Designing a minibinder for a MoaD/ThiS family protein

The target is a MoaD/ThiS family protein from Myxococcia: MCWQTWRTILKVKASFFGPIKRPWPEQSRQLEVGEGCTVEQLLSGLGYSPQDMRRVAVVRNGKRASLGTGLEEGDDLRFVLLAGGG

The starting binder is: SMSAASRRRLRRRLRRVIRRMIRKIRREGMDDLVASIRELRRRIRRLIRRGRDRKAERIVRRLERHVRHGTAKQLEGEIELALVDAQ

Predicted complex (target, then binder):
């Protein structure tokens, strides 16, 4: 998890769908992240490897997004494991 | 856009895949997904009404593959992506 005590803290919601390994038992959680945090950095902080991230589709605020996307206050993030070959 | 005949075939494919998805998720105890599947049907029908037939067909084809080859848990993920794509 991006943890910055000297930067603006952003609140984002993260939800996990499908058979993806979850970082906690509930489907959704609100998170606090530092200004400038990307989707990739968030996932890395939750314990996902680069290889894991290659199989995850990211949806930000109802639209497909890349791992390099910067997070903003109030973002709704949904993570979906891509089916093989898919 | 598609011919009228092709559009009728696509609507039939949509009805069938929706039925198969509902049957599959109910068989595996995931009845909570029924509402999402019904919303997905509505969005795909809207795409067809608005002339987005090729996009609707791509989504339907993807759903057909996953209902055939995936678990209900995998289908949960595919339903979420399809909802996004069908907005």
């Amino acid at each position: 998890m991006c943890w910055q005590t000297w930067r603006t803290i952003l609140k984002v919601k993260a939800s996990f769908f499908g058979p993806i390994k979850r970082p906690w038992p509930e489907q959704s959680r609100q998170l606090e992240v530092g200004e400038g945090c990307t989707v990739e950095q968030l996932l890395s902080g939750l314990g996902y490897s680069p290889q894991d991230m290659r199989r995850v589709a990211v949806v930000r605020n109802g639209k497909r997004a890349s791992l390099g996307t910067g997070l903003e206050e109030g973002d709704d993030l949904r993570f979906v494991l891509l089916a093989g070959g898919g | 856009s598609m011919s009228a005949a092709s559009r009728r075939r696509l609507r039939r494919r949509l009805r069938r895949v929706i039925r198969r998805m509902i049957r599959k998720i109910r068989r595996e105890g995931m009845d909570d997904l029924v509402a999402s599947i019904r919303e997905l049907r509505r969005r795909i029908r809207r795409l067809i009404r608005r002339g987005r037939d090729r996009k609707a067909e791509r989504i339907v084809r993807r759903l057909e593959r996953h209902v055939r080859h995936g678990t209900a848990k995998q289908l949960e993920g595919e339903i979420e992506l399809a909802l996004v794509d069908a907005q």

Every structure and outcome here is a computer prediction, not a laboratory measurement.

1. What does mutating the binder's arginine 68 to lysine and glycine 70 to leucine do to affinity? Neither original residue, in helix 3 and the following loop, keeps contact with the target. Predicted affinity rises, and this design becomes the parent. The replacements make no lasting contact either, so the interface does not explain the gain.

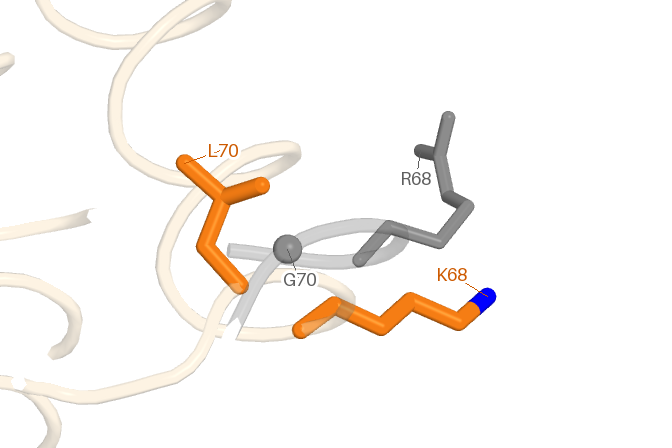
Glycine 70 to leucine and arginine 68 to lysine, with no target residue near enough to draw; close-ups show old side chains gray, new ones orange and target residues blue. The close-ups each come from a single predicted structure, whose polar contacts are dashed; the text follows the consensus of the predictions, so the two can differ.

2. Would we regret ordering glutamate 76 to phenylalanine, glutamate 78 to tyrosine and glutamate 80 to leucine, all in helix 4? Glu76 touches the target's Phe17, Gly18, Arg22 and Gln27; Glu78 hydrogen-bonds to the target's Ala83 backbone; Glu80 meets target Phe17 and Arg78. Probably: predicted binding is far worse, and the parent stays. No reliable complex emerges, perhaps because two salt bridges and several hydrogen bonds are given up together.

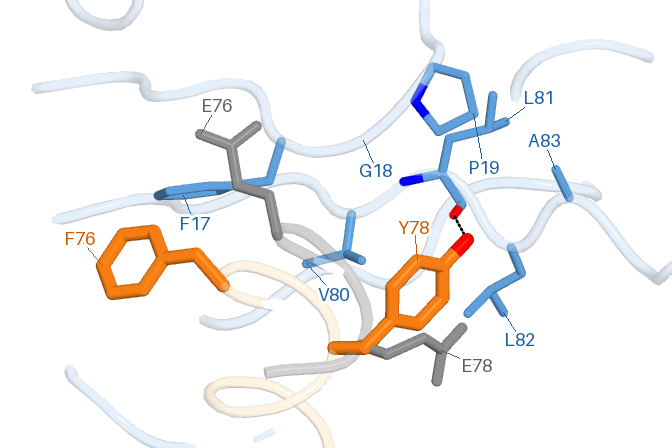
Glutamate 78 to tyrosine and glutamate 76 to phenylalanine, near target Phe17, Gly18 and Ala83.

3. Do glutamate 78 to glutamine and valine 84 to aspartate strengthen binding? Glu78 holds the target's Ala83, while Val84, further along helix 4, rests on target Val59. No, modelled binding gets much weaker. The binder finds no dependable position. A charge against a hydrophobic side chain could be costly, though this round cannot separate the mutations.

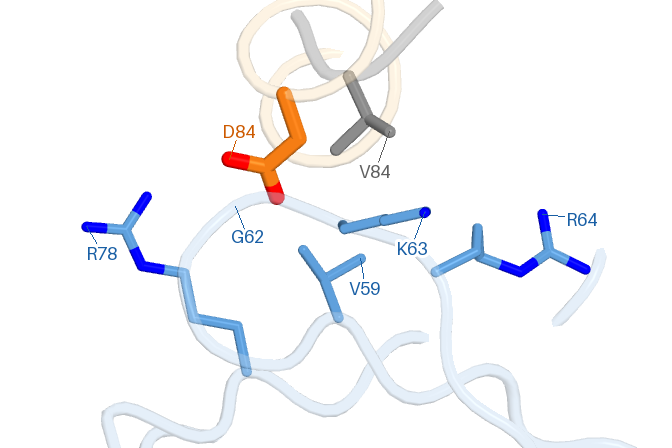
Valine 84 to aspartate, near target Val59, Lys63 and Arg64.

4. What happens to affinity with glutamate 80 to leucine, aspartate 85 to asparagine and glutamine 87 to asparagine? Glu80 lies against target Phe17 and pairs with target Arg78, Asp85 has no stable partner in this parent, and the terminal Gln87 grazes target Gly62. Computed affinity falls, so all three are dropped. Leu80 touches the same two residues without a salt bridge, Asn85 brushes target Arg64, and Asn87 touches nothing consistently. The binder's Val84 gains target Lys63, but its Lys73 leaves target Gly18 and Pro19, suggesting that the helix shifts.

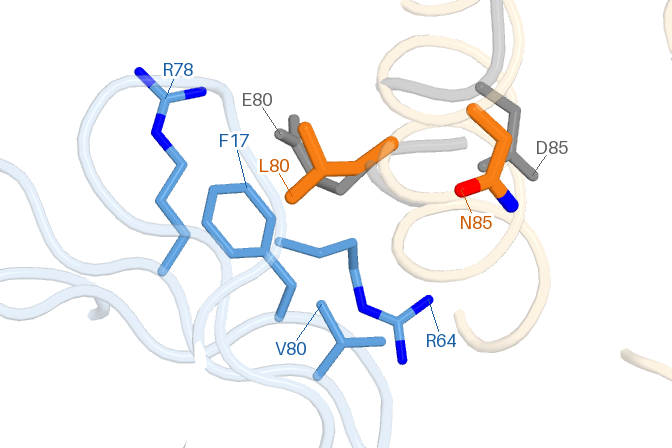
Glutamate 80 to leucine and aspartate 85 to asparagine, near target Phe17, Arg64 and Arg78.

5. Is glutamine 74 to methionine an order we would regret? Gln74, early in helix 4, leans on Pro19 in a target loop. Probably, since predicted binding worsens sharply. The docking becomes uncertain, so this parent appears not to tolerate the swap; the contacts do not say why.

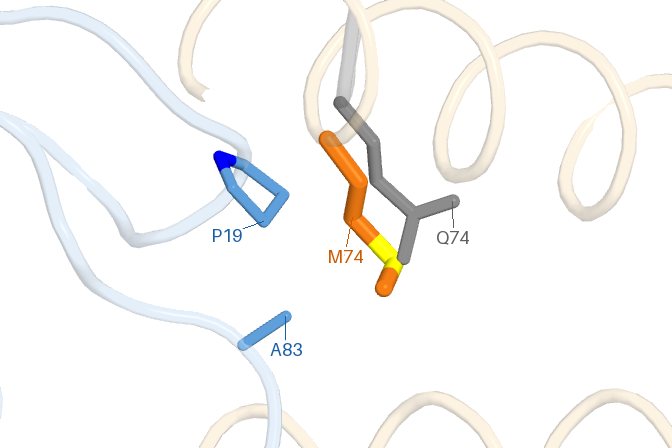
Glutamine 74 to methionine, near target Pro19 and Ala83.

6. Does the binder hold more tightly with glutamine 74 to serine and glycine 77 to serine? Gln74 contacts target Pro19, and Gly77 skims target Phe17, Gly18 and Val80. No, the modelled hold is far weaker, with no trustworthy arrangement. Serine may be too short at 74, or too large at 77, where glycine lets the helix approach closely.

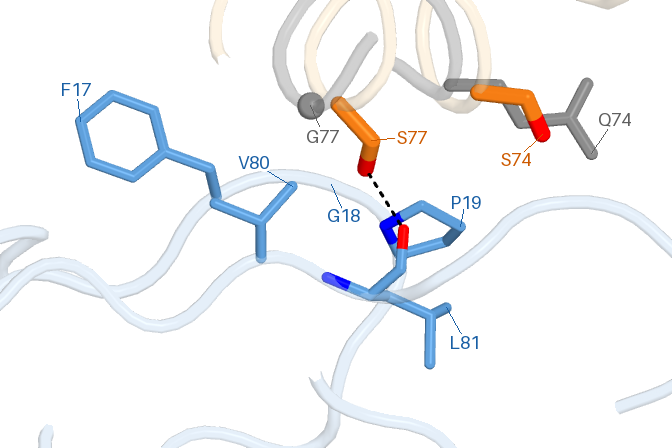
Glycine 77 to serine and glutamine 74 to serine, near target Phe17, Gly18, Pro19 and Val80.

7. What do glutamate 76 to methionine and glutamate 78 to lysine do to affinity? Glu76 forms a salt bridge with target Arg22 and hydrogen bonds with target Gly18 and Gln27; Glu78 bonds to the target's Ala83 backbone. They lower predicted affinity greatly, and no convincing complex forms. Both remove side-chain oxygens that accept hydrogen bonds, a plausible shared cause.

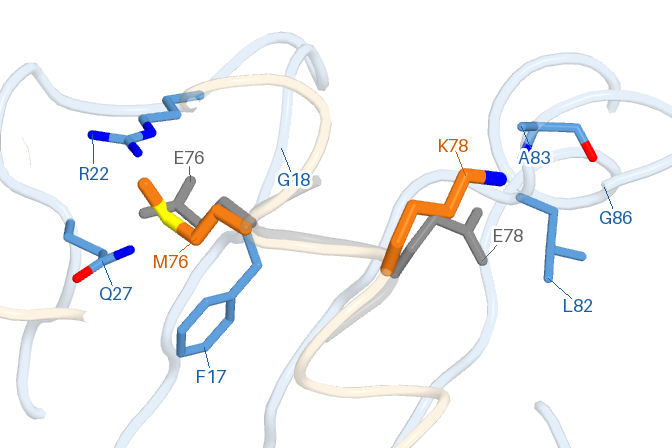
Glutamate 76 to methionine and glutamate 78 to lysine, near target Gly18, Arg22, Gln27 and Ala83.

8. Would ordering arginine 62 to lysine and glutamate 80 to isoleucine be cause for regret? Arg62, in helix 3, makes no regular target contact; Glu80 touches target Phe17 and Arg78. No, computed binding improves, and we have a new parent. Lys62 stays clear, while Ile80 trades the salt bridge for contact with target Phe17 and Val80. Its branched shape may suit these hydrophobic strand residues, but neither it nor round 4's leucine is tested alone.

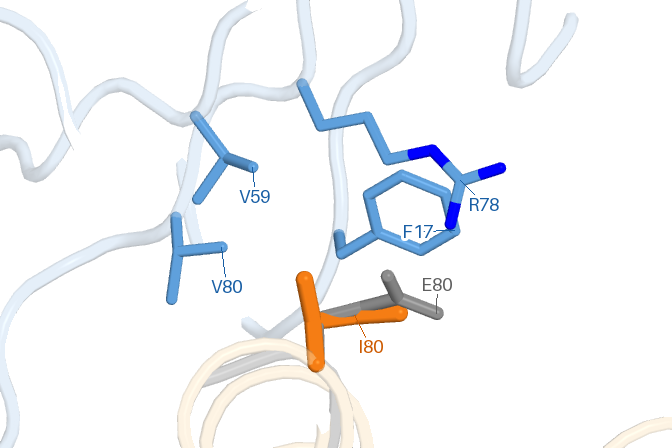
Glutamate 80 to isoleucine, near target Phe17, Arg78 and Val80.

9. Do glutamate 76 to leucine, glycine 77 to tryptophan and isoleucine 80 to methionine strengthen binding? All three original residues border target Phe17, and Glu76 also hydrogen-bonds to target Gly18 and Gln27. No, binding is predicted to be much weaker. The binder cannot be placed reliably. Tryptophan probably crowds the space at 77, although either other mutation may contribute.

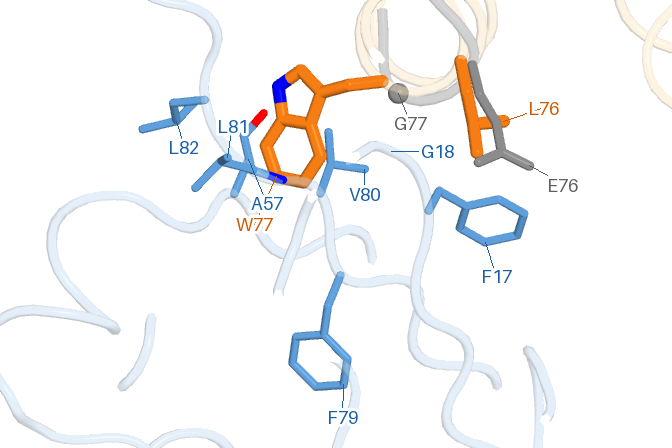
Glycine 77 to tryptophan and glutamate 76 to leucine, laid onto the parent's pose near target Phe17, Gly18 and Val80.

10. How does affinity respond to glutamine 74 to methionine with glutamine 87 to lysine? Gln74 meets target Pro19, and Gln87 now hydrogen-bonds to the target's Gly62 backbone. Modelled affinity drops steeply, leaving the pose in doubt. The outcome matches round 5, so Lys87 need not be the cause.

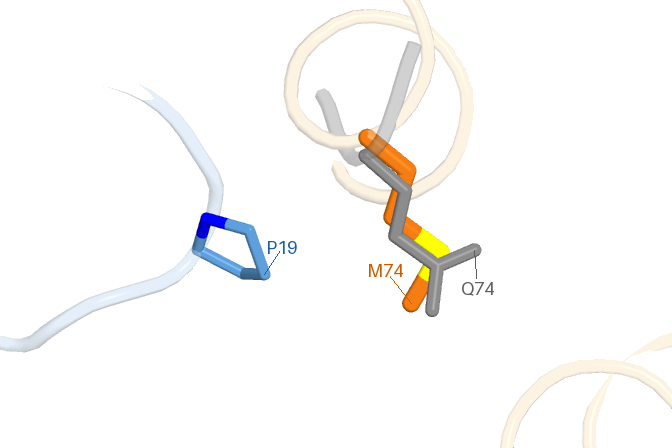
Glutamine 74 to methionine, beside target Pro19.

11. Would we regret ordering glutamate 78 to glutamine alone? Glu78 lies against target Ala83 and bonds to its backbone. Not really: predicted binding is about the same, and the parent stays. Gln78 keeps the Ala83 contact but bonds to the target's Leu81 backbone instead. The charge seems dispensable, which points to Asp84 as round 3's problem, albeit in a different parent.

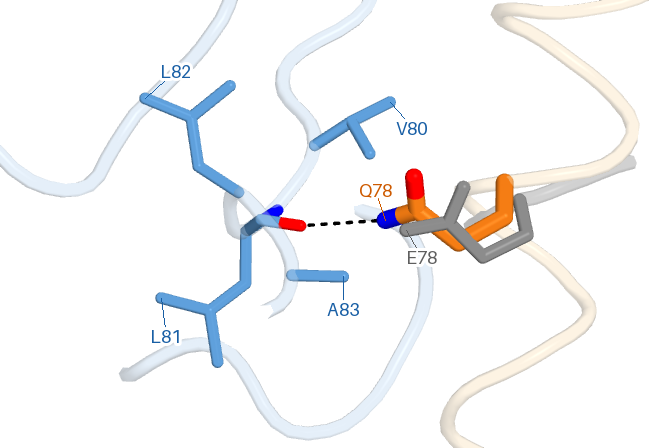
Glutamate 78 to glutamine, near target Leu81 and Ala83.

12. Does lysine 73 to glutamate strengthen binding? Lys73, early in helix 4, touches target Gly18 and Pro19, close to the likewise positive target Arg22. Yes, computed binding is stronger, and the mutation is carried forward. Glu73 keeps Pro19 and forms no salt bridge, so relief of repulsion is the likely reason. The gain comes even though the binder's Glu76 loses its bond to target Gly18 and its Glu78 slips off target Ala83.

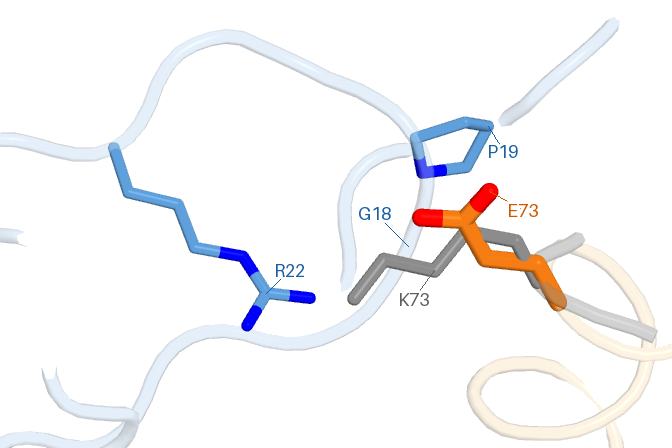
Lysine 73 to glutamate, near target Gly18, Pro19 and Arg22.

13. What do glutamine 74 to leucine and leucine 81 to methionine do to affinity? Gln74 rests on target Pro19, and the binder's Leu81 nestles among target Ala57, Arg64 and Val80. Predicted affinity is far lower, without a settled pose. Both replacements are hydrophobic, so shape may matter, but either could be responsible.

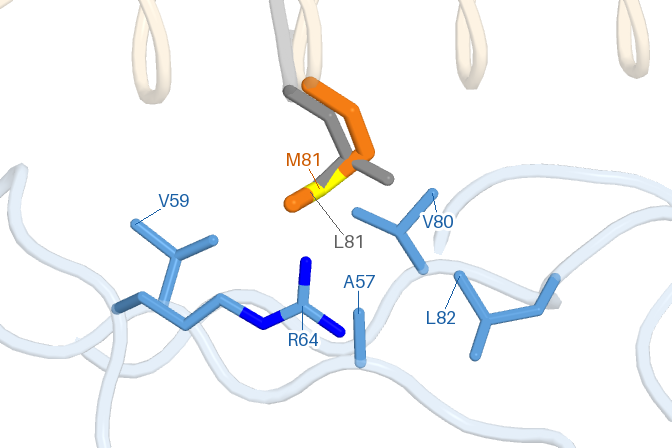
Leucine 81 to methionine, near target Ala57, Arg64 and Val80.

14. Might we regret ordering threonine 71 to serine, glutamine 74 to methionine and glutamate 78 to glutamine? Thr71, in the loop, has no lasting target contact; Gln74 touches target Pro19; Glu78 now only grazes target Val80 and Leu82. No, modelled binding improves, and this becomes the parent. Ser71 stays free, Met74 spans target Pro19, Leu81 and Ala83, and Gln78 bonds to the target's Leu81 backbone while touching Ala83. Given rounds 5 and 10, methionine's fit apparently depends on its neighbours, perhaps the binder's Ser71, Glu73 or Gln78.

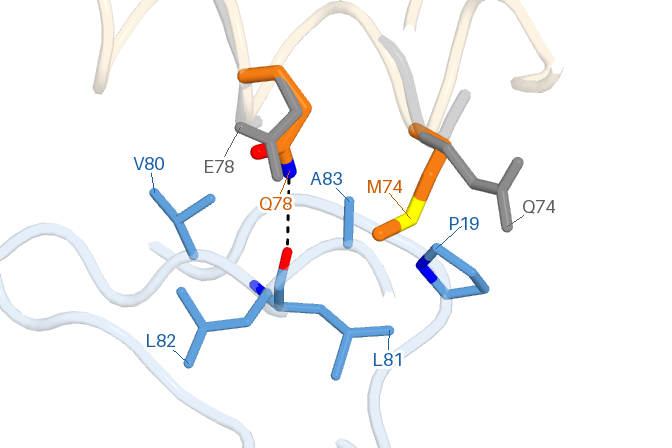
Glutamine 74 to methionine and glutamate 78 to glutamine, near target Pro19, Leu81 and Ala83.

15. Does histidine 66 to glutamine tighten binding? His66, in helix 3, just reaches target Ala83. No, predicted binding stays about the same, and the mutation is not kept. Gln66 makes the same glancing contact, probably too slight to matter, while the binder's Lys62 comes near the like-charged target Arg64.

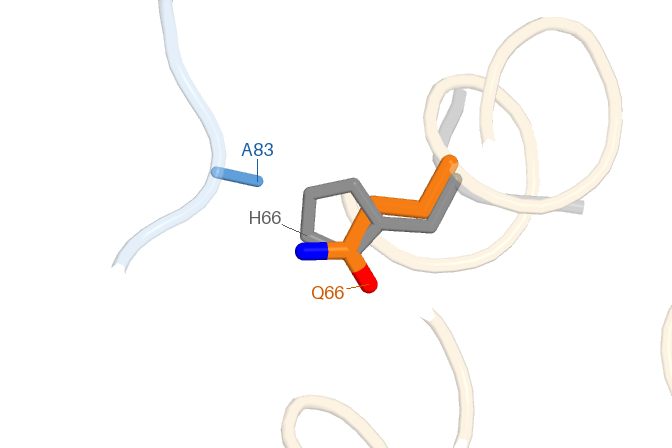
Histidine 66 to glutamine, beside target Ala83.

16. What do arginine 7 to lysine and leucine 33 to serine do to affinity? These residues, in helices 1 and 2, keep no contact with the target. Computed affinity is essentially unchanged, so the parent stands. The replacements also stay off the interface, which probably explains it, although binder residues 81, 84 and 85 lose contacts around target Gly62 and Arg64.

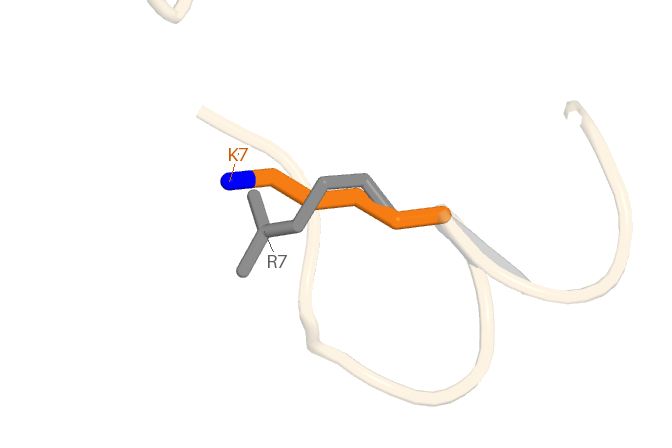
Arginine 7 to lysine, with the parent laid onto the new pose and no target residue near enough to draw.

The best design comes from round 14 and carries the mutations of rounds 1, 8, 12 and 14. Its modelled interface is confident, and its predicted binding is far better than the start's.

Its sequence is: SMSAASRRRLRRRLRRVIRRMIRKIRREGMDDLVASIRELRRRIRRLIRRGRDRKAERIVRKLERHVKHLSAEMLEGQIILALVDAQ

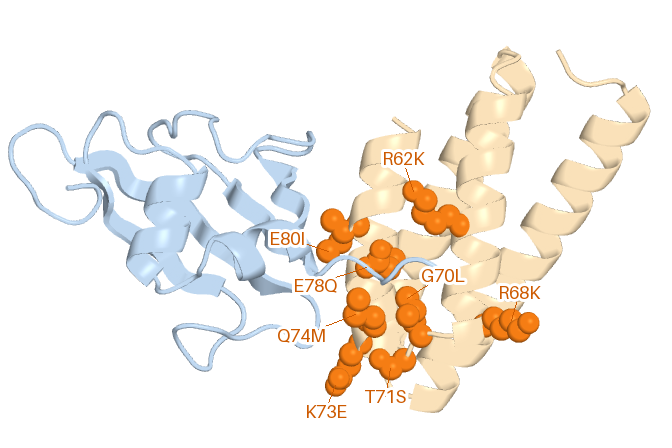
The final complex, with the target pale blue, the binder pale orange and side chains that differ from the start as orange spheres.

So what does this target want? The predictions favor one helix laying hydrophobic side chains along its strands: the binder's Ile80 on target Phe17 and Val80, Leu81 on target Ala57, Arg64 and Val80, and Val84 on target Val59. The binder's Leu70 and, in the right company, Met74 cover target Ala83, with Met74 also reaching Pro19.

Around these, the predictions favor polar binder residues: Glu73 in place of a positive charge near target Arg22, Glu76 beside target Phe17, Gln78 and Gln87 bonding to the target's backbone, and Asp85 pairing with target Arg64. They argue against a charge at binder position 84, enlarging its Gly77, or making its position 76 hydrophobic, though each of these warnings rests on mutations made in combination.